User: What surface does the nanobody cover on this target, an Hpt domain-containing protein from Proteus?

Target sequence: RDFKELFINTVPIDVEKLHLEATNKDFHSLAQTAHRLKGVFAMLDLEYLRENCEYLEDDIKNHNELEIKERINQLDKWIRQLL

Starting nanobody: QVQLVESGGGLVQPGGRLRLSCAASGFTSSIRIMQWYRQSPGTERELVAAIVPKYGITDYGDSVKGRFTISRDNAKTTVYLEMNSLKPEDTATYYCSAVINFTKYWGRGTQVTVSS

In silico complex, binder last:
Amino acid sequence: RDFKELFINTVPIDVEKLHLEATNKDFHSLAQTAHRLKGVFAMLDLEYLRENCEYLEDDIKNHNELEIKERINQLDKWIRQLL
Amino acid sequence: QVQLVESGGGLVQPGGRLRLSCAASGFTSSIRIMQWYRQSPGTERELVAAIVPKYGITDYGDSVKGRFTISRDNAKTTVYLEMNSLKPEDTATYYCSAVINFTKYWGRGTQVTVSS
């Protein structure tokens, strides 16, 4: 797959899953989605975004709901700038 | 304030068709996800279908796959549920929901009755 096509077809979908899962307080699914995004950013060599997914995983593990929402919003902003 | 208004419910025979609409208004942040749920008396609400309006990505509950289709208008503020091959077990109150800024909003519901 083309890296650009992988990004466009995968990353926006997972970001929307983060929004839904955080809204539902589904921390298990939220952690799985954050982990998958971290892997995608690592594969695309997007270190800053990968690192932010790592922080998001920590926030989820600790159930830091405000920090989770803030980080998801920040990821959403950065991803929009890349599209 | 955010409002979700469902319409299009009614009485149909088994094998029939209905199209539900859910119009969203009063929001100041983008709508992340819109969903259809249904509930019959004595049961819990069940997810029927979901759409991410920005990208048009859809998902369905197992019991409605292949029969129901969720879609959105061009303005991405109204979603539709096209229901085909309706069965008596589809009888329920259908509720629209939307996720906006990490808050879930609900409509009042519209009744669908499939009479055998």

Reply: The surface of interest is a mostly helical patch mixing nonpolar, polar and charged side chains. All structures and binding effects here are computed predictions, not laboratory measurements. Numbering runs sequentially along each chain, without an antibody scheme, and substitutions are always in the nanobody.

User: What does the first step, I33F, Y55H and T103V, do?

Reply: It scores below the starting sequence, which remains the working design. The substitutions span all three binding loops, CDR1 to CDR3, but neither version docks convincingly, so contacts cannot explain the drop.

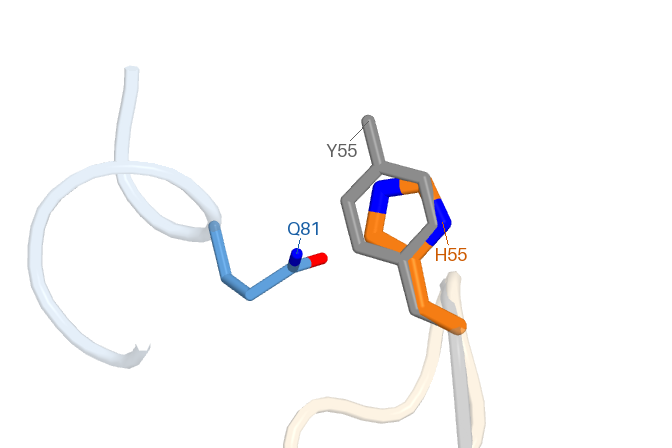
Y55H near target Gln81, with the old binder laid onto the new pose; close-ups show old side chains gray, new ones orange and target residues blue. Each close-up shows one of several predicted models, with close polar atoms joined by dashes; some don't hold up in repeat predictions, and the text doesn't count them.

User: And Q35R, K54Q and F102L, one in each loop?

Reply: This variant is less likely to bind, by the model. It too lacks a reliable placement, leaving the cause unclear, and the start stays.

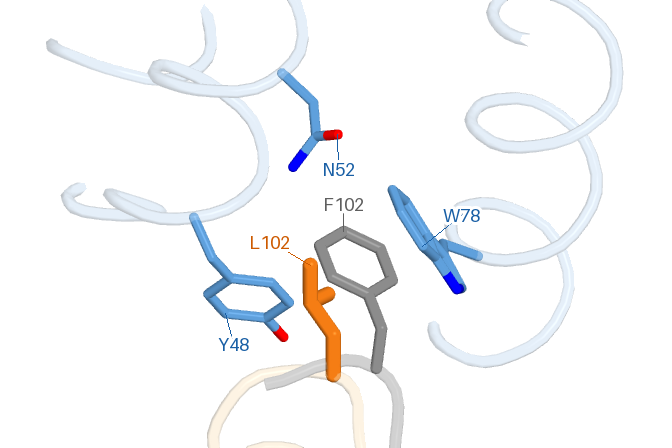
F102L with target Tyr48, Asn52 and Trp78, the old binder laid onto the new pose.

User: What about V52F and F102W?

Reply: The pair is expected to enhance affinity and becomes the working design. A defined pose appears: Phe52 in CDR2 rests against target Glu16, and Trp102 in CDR3 against target His19, Ala22, Lys69 and Ile72. Larger rings plausibly supply missing packing surface, though neither can be credited alone.

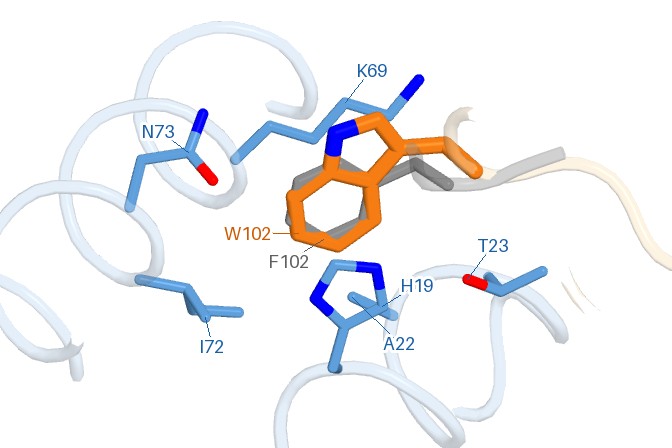
F102W with target His19, Ala22, Thr23, Lys69, Ile72 and Asn73.

User: Next, I57E and V99I?

Reply: They score far below the working design and are dropped. Ile57 in CDR2 had covered target Pro12 and Ile13, and Val99 in CDR3 had touched target Thr23; now no dependable pose remains. A charge probably suits that nonpolar Pro12 patch poorly.

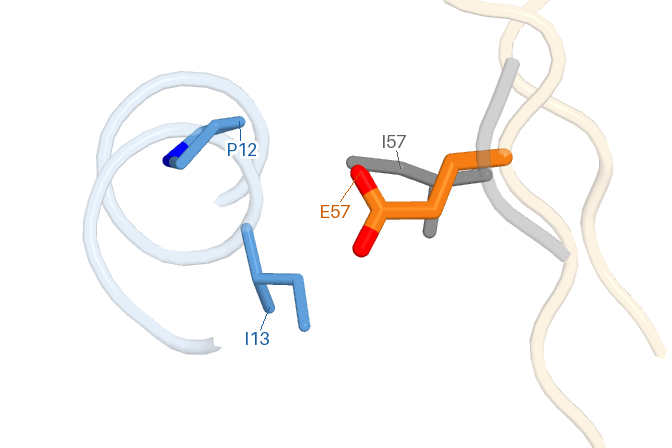
I57E with target Pro12 and Ile13, the variant laid onto the earlier pose.

User: Suppose I57E comes with K54F and T58V, all in CDR2?

Reply: Binding is far less likely, by the model, so none is kept. The pose dissolves, taking with it Ile57's packing and Lys54's salt bridge to target Asp76; Thr58 had no stable contact. Sharing Glu57 with the previous step makes that residue a suspect, without proving it.

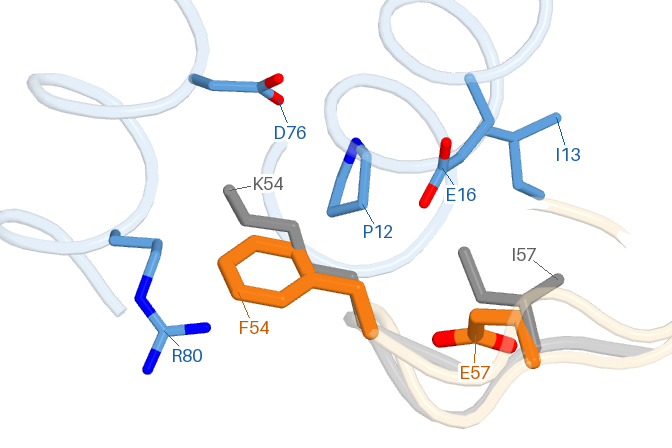
K54F and I57E with target Pro12, Ile13, Glu16, Asp76 and Arg80, the variant laid onto the earlier pose.

User: How about K54F, Y55M and K104L?

Reply: These are expected to enhance affinity greatly, and all enter the working design. Lys54 had paired with target Asp76 but sat near the positive Arg80; Phe54 lies against both, presumably avoiding that repulsion.

Tyr55 had packed against target Pro12, Glu16, Ile79 and Leu83 and hydrogen-bonded to Asp76. Flexible Met55 gives up Leu83 and that bond, but adds Val15 and a backbone hydrogen bond to Glu16. Position 104 in CDR3 only grazes the target before and after. The individual contributions cannot be separated.

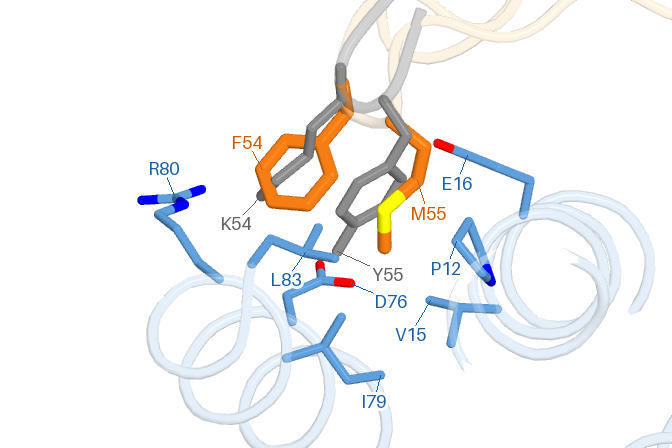
Y55M and K54F with target Pro12, Val15, Glu16, Asp76, Ile79, Arg80 and Leu83.

User: What follows from F52Y, F54L and L104V?

Reply: The variant scores below the working design, which stands. Phe52 had reached target Ile13 and Glu16, whereas Tyr52 keeps only Glu16. Leu54 holds target Arg80 but loses Asp76, and Met55's backbone hydrogen bond disappears. Val104's new packing against target Thr23 apparently does not compensate.

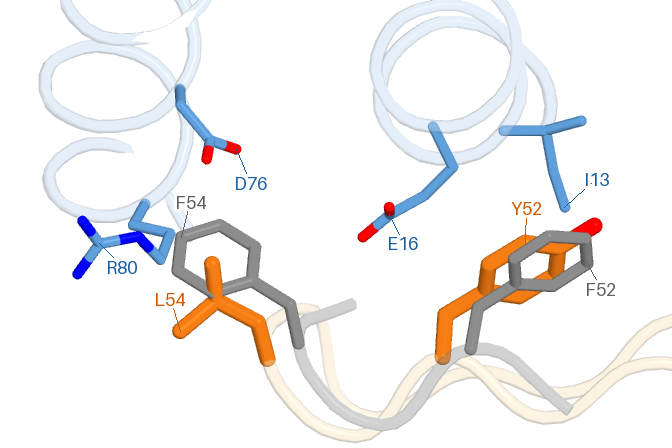
F54L and F52Y with target Ile13, Glu16, Asp76 and Arg80.

User: And R32Q with I57W?

Reply: A large reduction in affinity is expected, the pose is lost, and both are discarded. Arg32 in CDR1 had formed salt bridges with target Glu16 and Asp76, while packing against and hydrogen-bonding to His19. Neutral glutamine cannot form those bridges, and tryptophan may crowd Ile57's site on target Pro12 and Ile13.

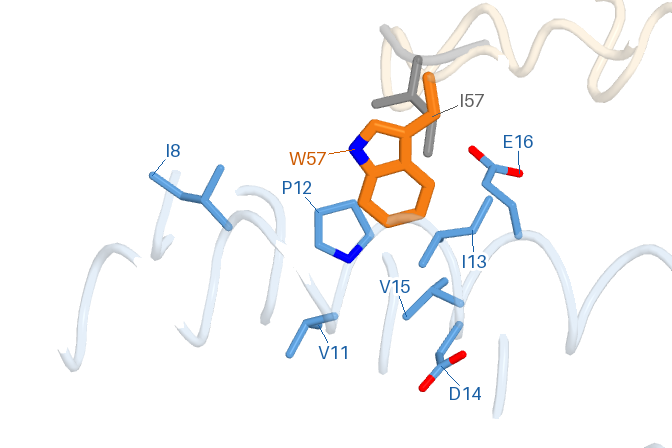
I57W with target Ile8 and Val11 through Glu16, the variant laid onto the earlier pose.

User: What if CDR2 takes F52W, F54I and M55L?

Reply: That design scores far below the working one and is set aside. With no credible placement, the old contacts from target Pro12 across to Arg80 are unsupported. All three replacements are hydrophobic, which suggests that shape matters too.

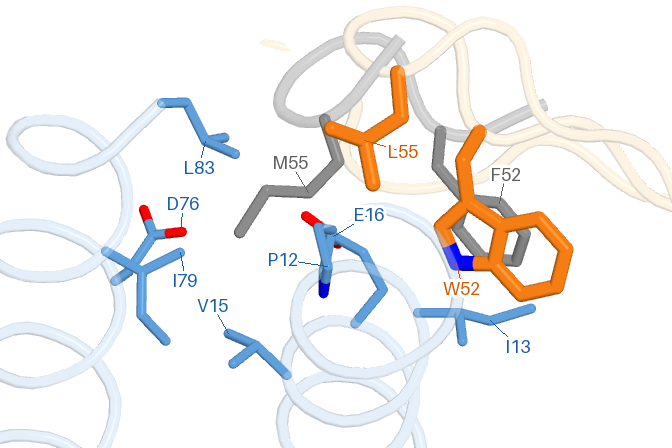
M55L and F52W with target Pro12, Ile13, Val15, Glu16, Asp76, Ile79 and Leu83.

User: How do F54L and L104I fare?

Reply: They make binding less likely, by the model, and are not retained. Ile104 packs against target Thr23 and Met55 gains Arg80, but Leu54 again misses Asp76 and Met55 again loses its backbone bond to Glu16. The repetition suggests phenylalanine's broad ring fits better at 54, although position 104 changes both times.

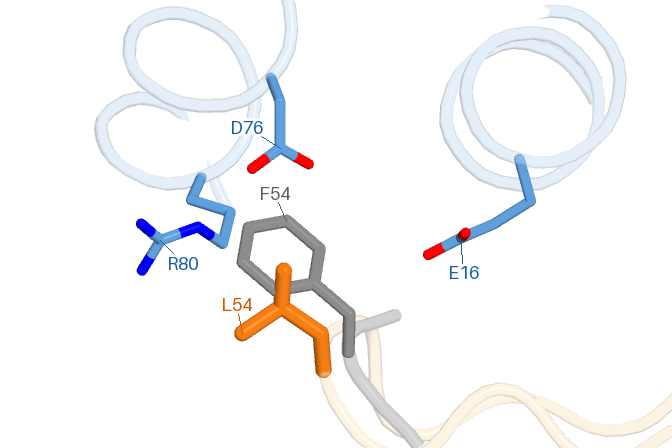
F54L with target Glu16, Asp76 and Arg80.

User: What happens with R32P and L104H?

Reply: Affinity is expected to fall sharply, so the working design holds. Pro32 has no lasting contact in place of arginine's salt bridges, while His104 hydrogen-bonds to target Asn24. The nanobody shifts: Phe52 picks up target Lys17 and Leu20, and Pro53 meets Glu16, but Phe54 leaves Asp76 and Arg80, and Met55 leaves Pro12. Arg32 may therefore help fix the orientation.

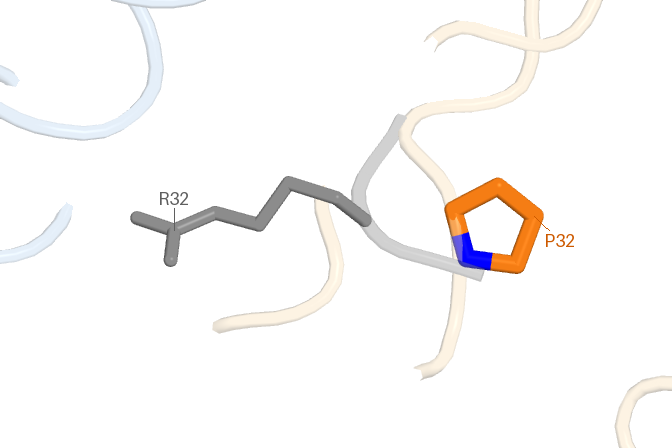
R32P, with the old binder laid onto the new pose and no target residue close enough to draw.

User: And F52A with I57F?

Reply: The result scores far below the working design, has no trustworthy pose and goes no further. Alanine probably cannot replace Phe52's reach to target Ile13 and Glu16, and a ring may fit Pro12 and Ile13 less well than Ile57 does.

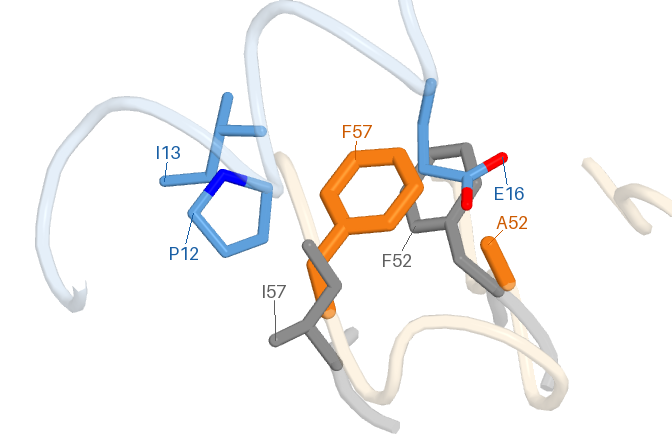
I57F and F52A with target Pro12, Ile13 and Glu16.

User: What do I57L and W102M do?

Reply: By the model, they leave the nanobody much less likely to bind, and neither is adopted. Leu57 keeps target Ile13 but loses Pro12; Met102 keeps Lys69 and Ile72 but loses His19 and Ala22. Elsewhere, Gln35 parts from target Leu20, Phe52 from Ile13 and Phe54 from Asp76, suggesting a general loosening.

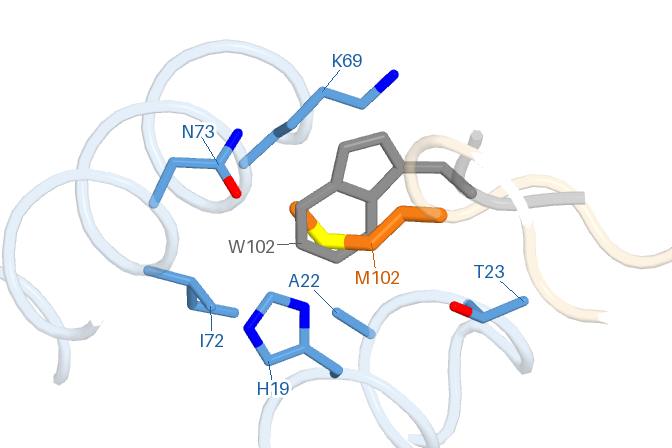
W102M with target His19, Ala22, Thr23, Lys69, Ile72 and Asn73.

User: How about R32N, F54S and W102F?

Reply: They are expected to reduce affinity greatly and are left out. No firm pose survives. Each side chain shrinks, plausibly weakening Arg32's hold on target Glu16 and Asp76, Phe54's on Asp76 and Arg80, and Trp102's span from His19 to Ile72.

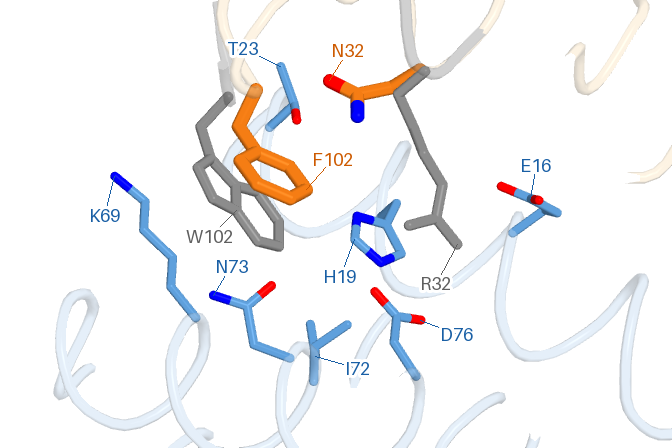
W102F and R32N with target Glu16, His19, Thr23, Lys69, Ile72, Asn73 and Asp76, the variant laid onto the earlier pose.

User: And R32F, F52W and F54D?

Reply: This combination scores far below the working design, which is unchanged. Docking becomes uncertain. Phe32 cannot make arginine's salt bridges, Asp54 could repel target Asp76, and Trp52 may be too bulky beside Ile13 and Glu16.

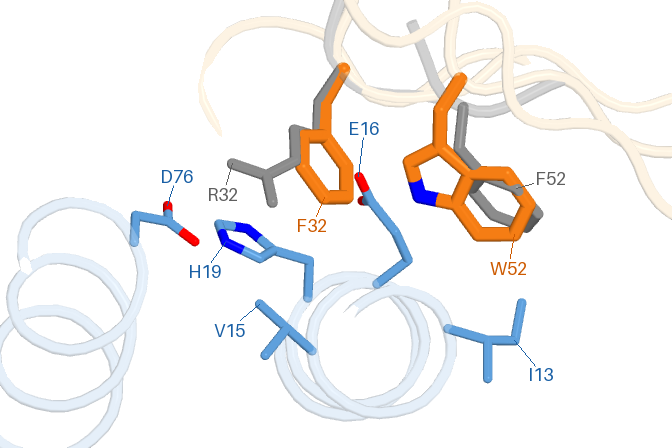
R32F and F52W with target Ile13, Val15, Glu16, His19 and Asp76, the variant laid onto the earlier pose.

User: What about M55K and W102L?

Reply: The model finds binding far less likely, with no settled pose, so both are dropped. Lysine brings charge to Met55's largely nonpolar site by target Pro12, Val15 and Ile79, and leucine probably cannot cover Trp102's site.

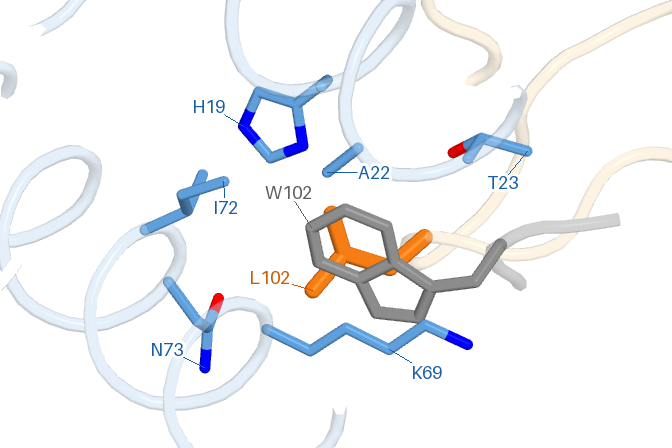
W102L with target His19, Ala22, Thr23, Lys69, Ile72 and Asn73.

User: Which design comes out best, and what does this target want?

Reply: The best carries V52F, K54F, Y55M, F102W and K104L. It scores far above the start, with a moderately confident predicted interface.

Final nanobody: QVQLVESGGGLVQPGGRLRLSCAASGFTSSIRIMQWYRQSPGTERELVAAIFPFMGITDYGDSVKGRFTISRDNAKTTVYLEMNSLKPEDTATYYCSAVINWTLYWGRGTQVTVSS

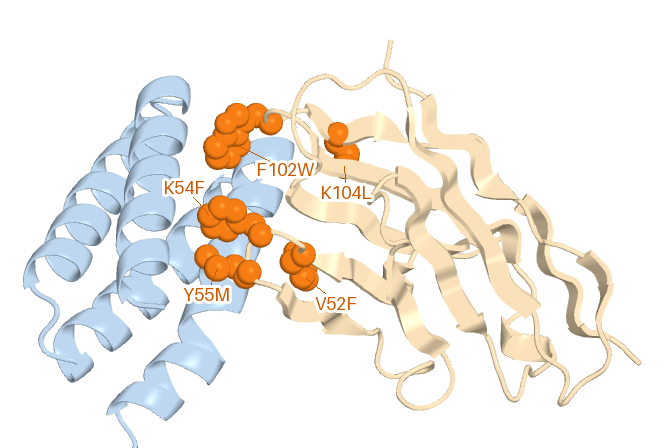
The whole final complex, with the target pale blue, the binder pale orange and side chains differing from the start as orange spheres.

The predictions favor a positive arginine at binder position 32, bridging target Glu16 and Asp76, amid well-fitted hydrophobic groups. In CDR2, these are Phe52 on target Ile13 and Glu16, Phe54 across Asp76 and Arg80, flexible Met55 by Pro12, Val15 and Ile79, and branched Ile57 on Pro12 and Ile13. In CDR3, broad Trp102 spans target His19, Ala22, Lys69 and Ile72. Binder Ile33 and Gln35 add packing on target Leu20, and Val99 on Thr23, while position 104 is peripheral.

They disfavor removing Arg32, placing charges at 54, 55 or 57, shrinking Phe54 or Trp102, and resizing Phe52 or Ile57. Because every step combines substitutions, each preference remains an inference.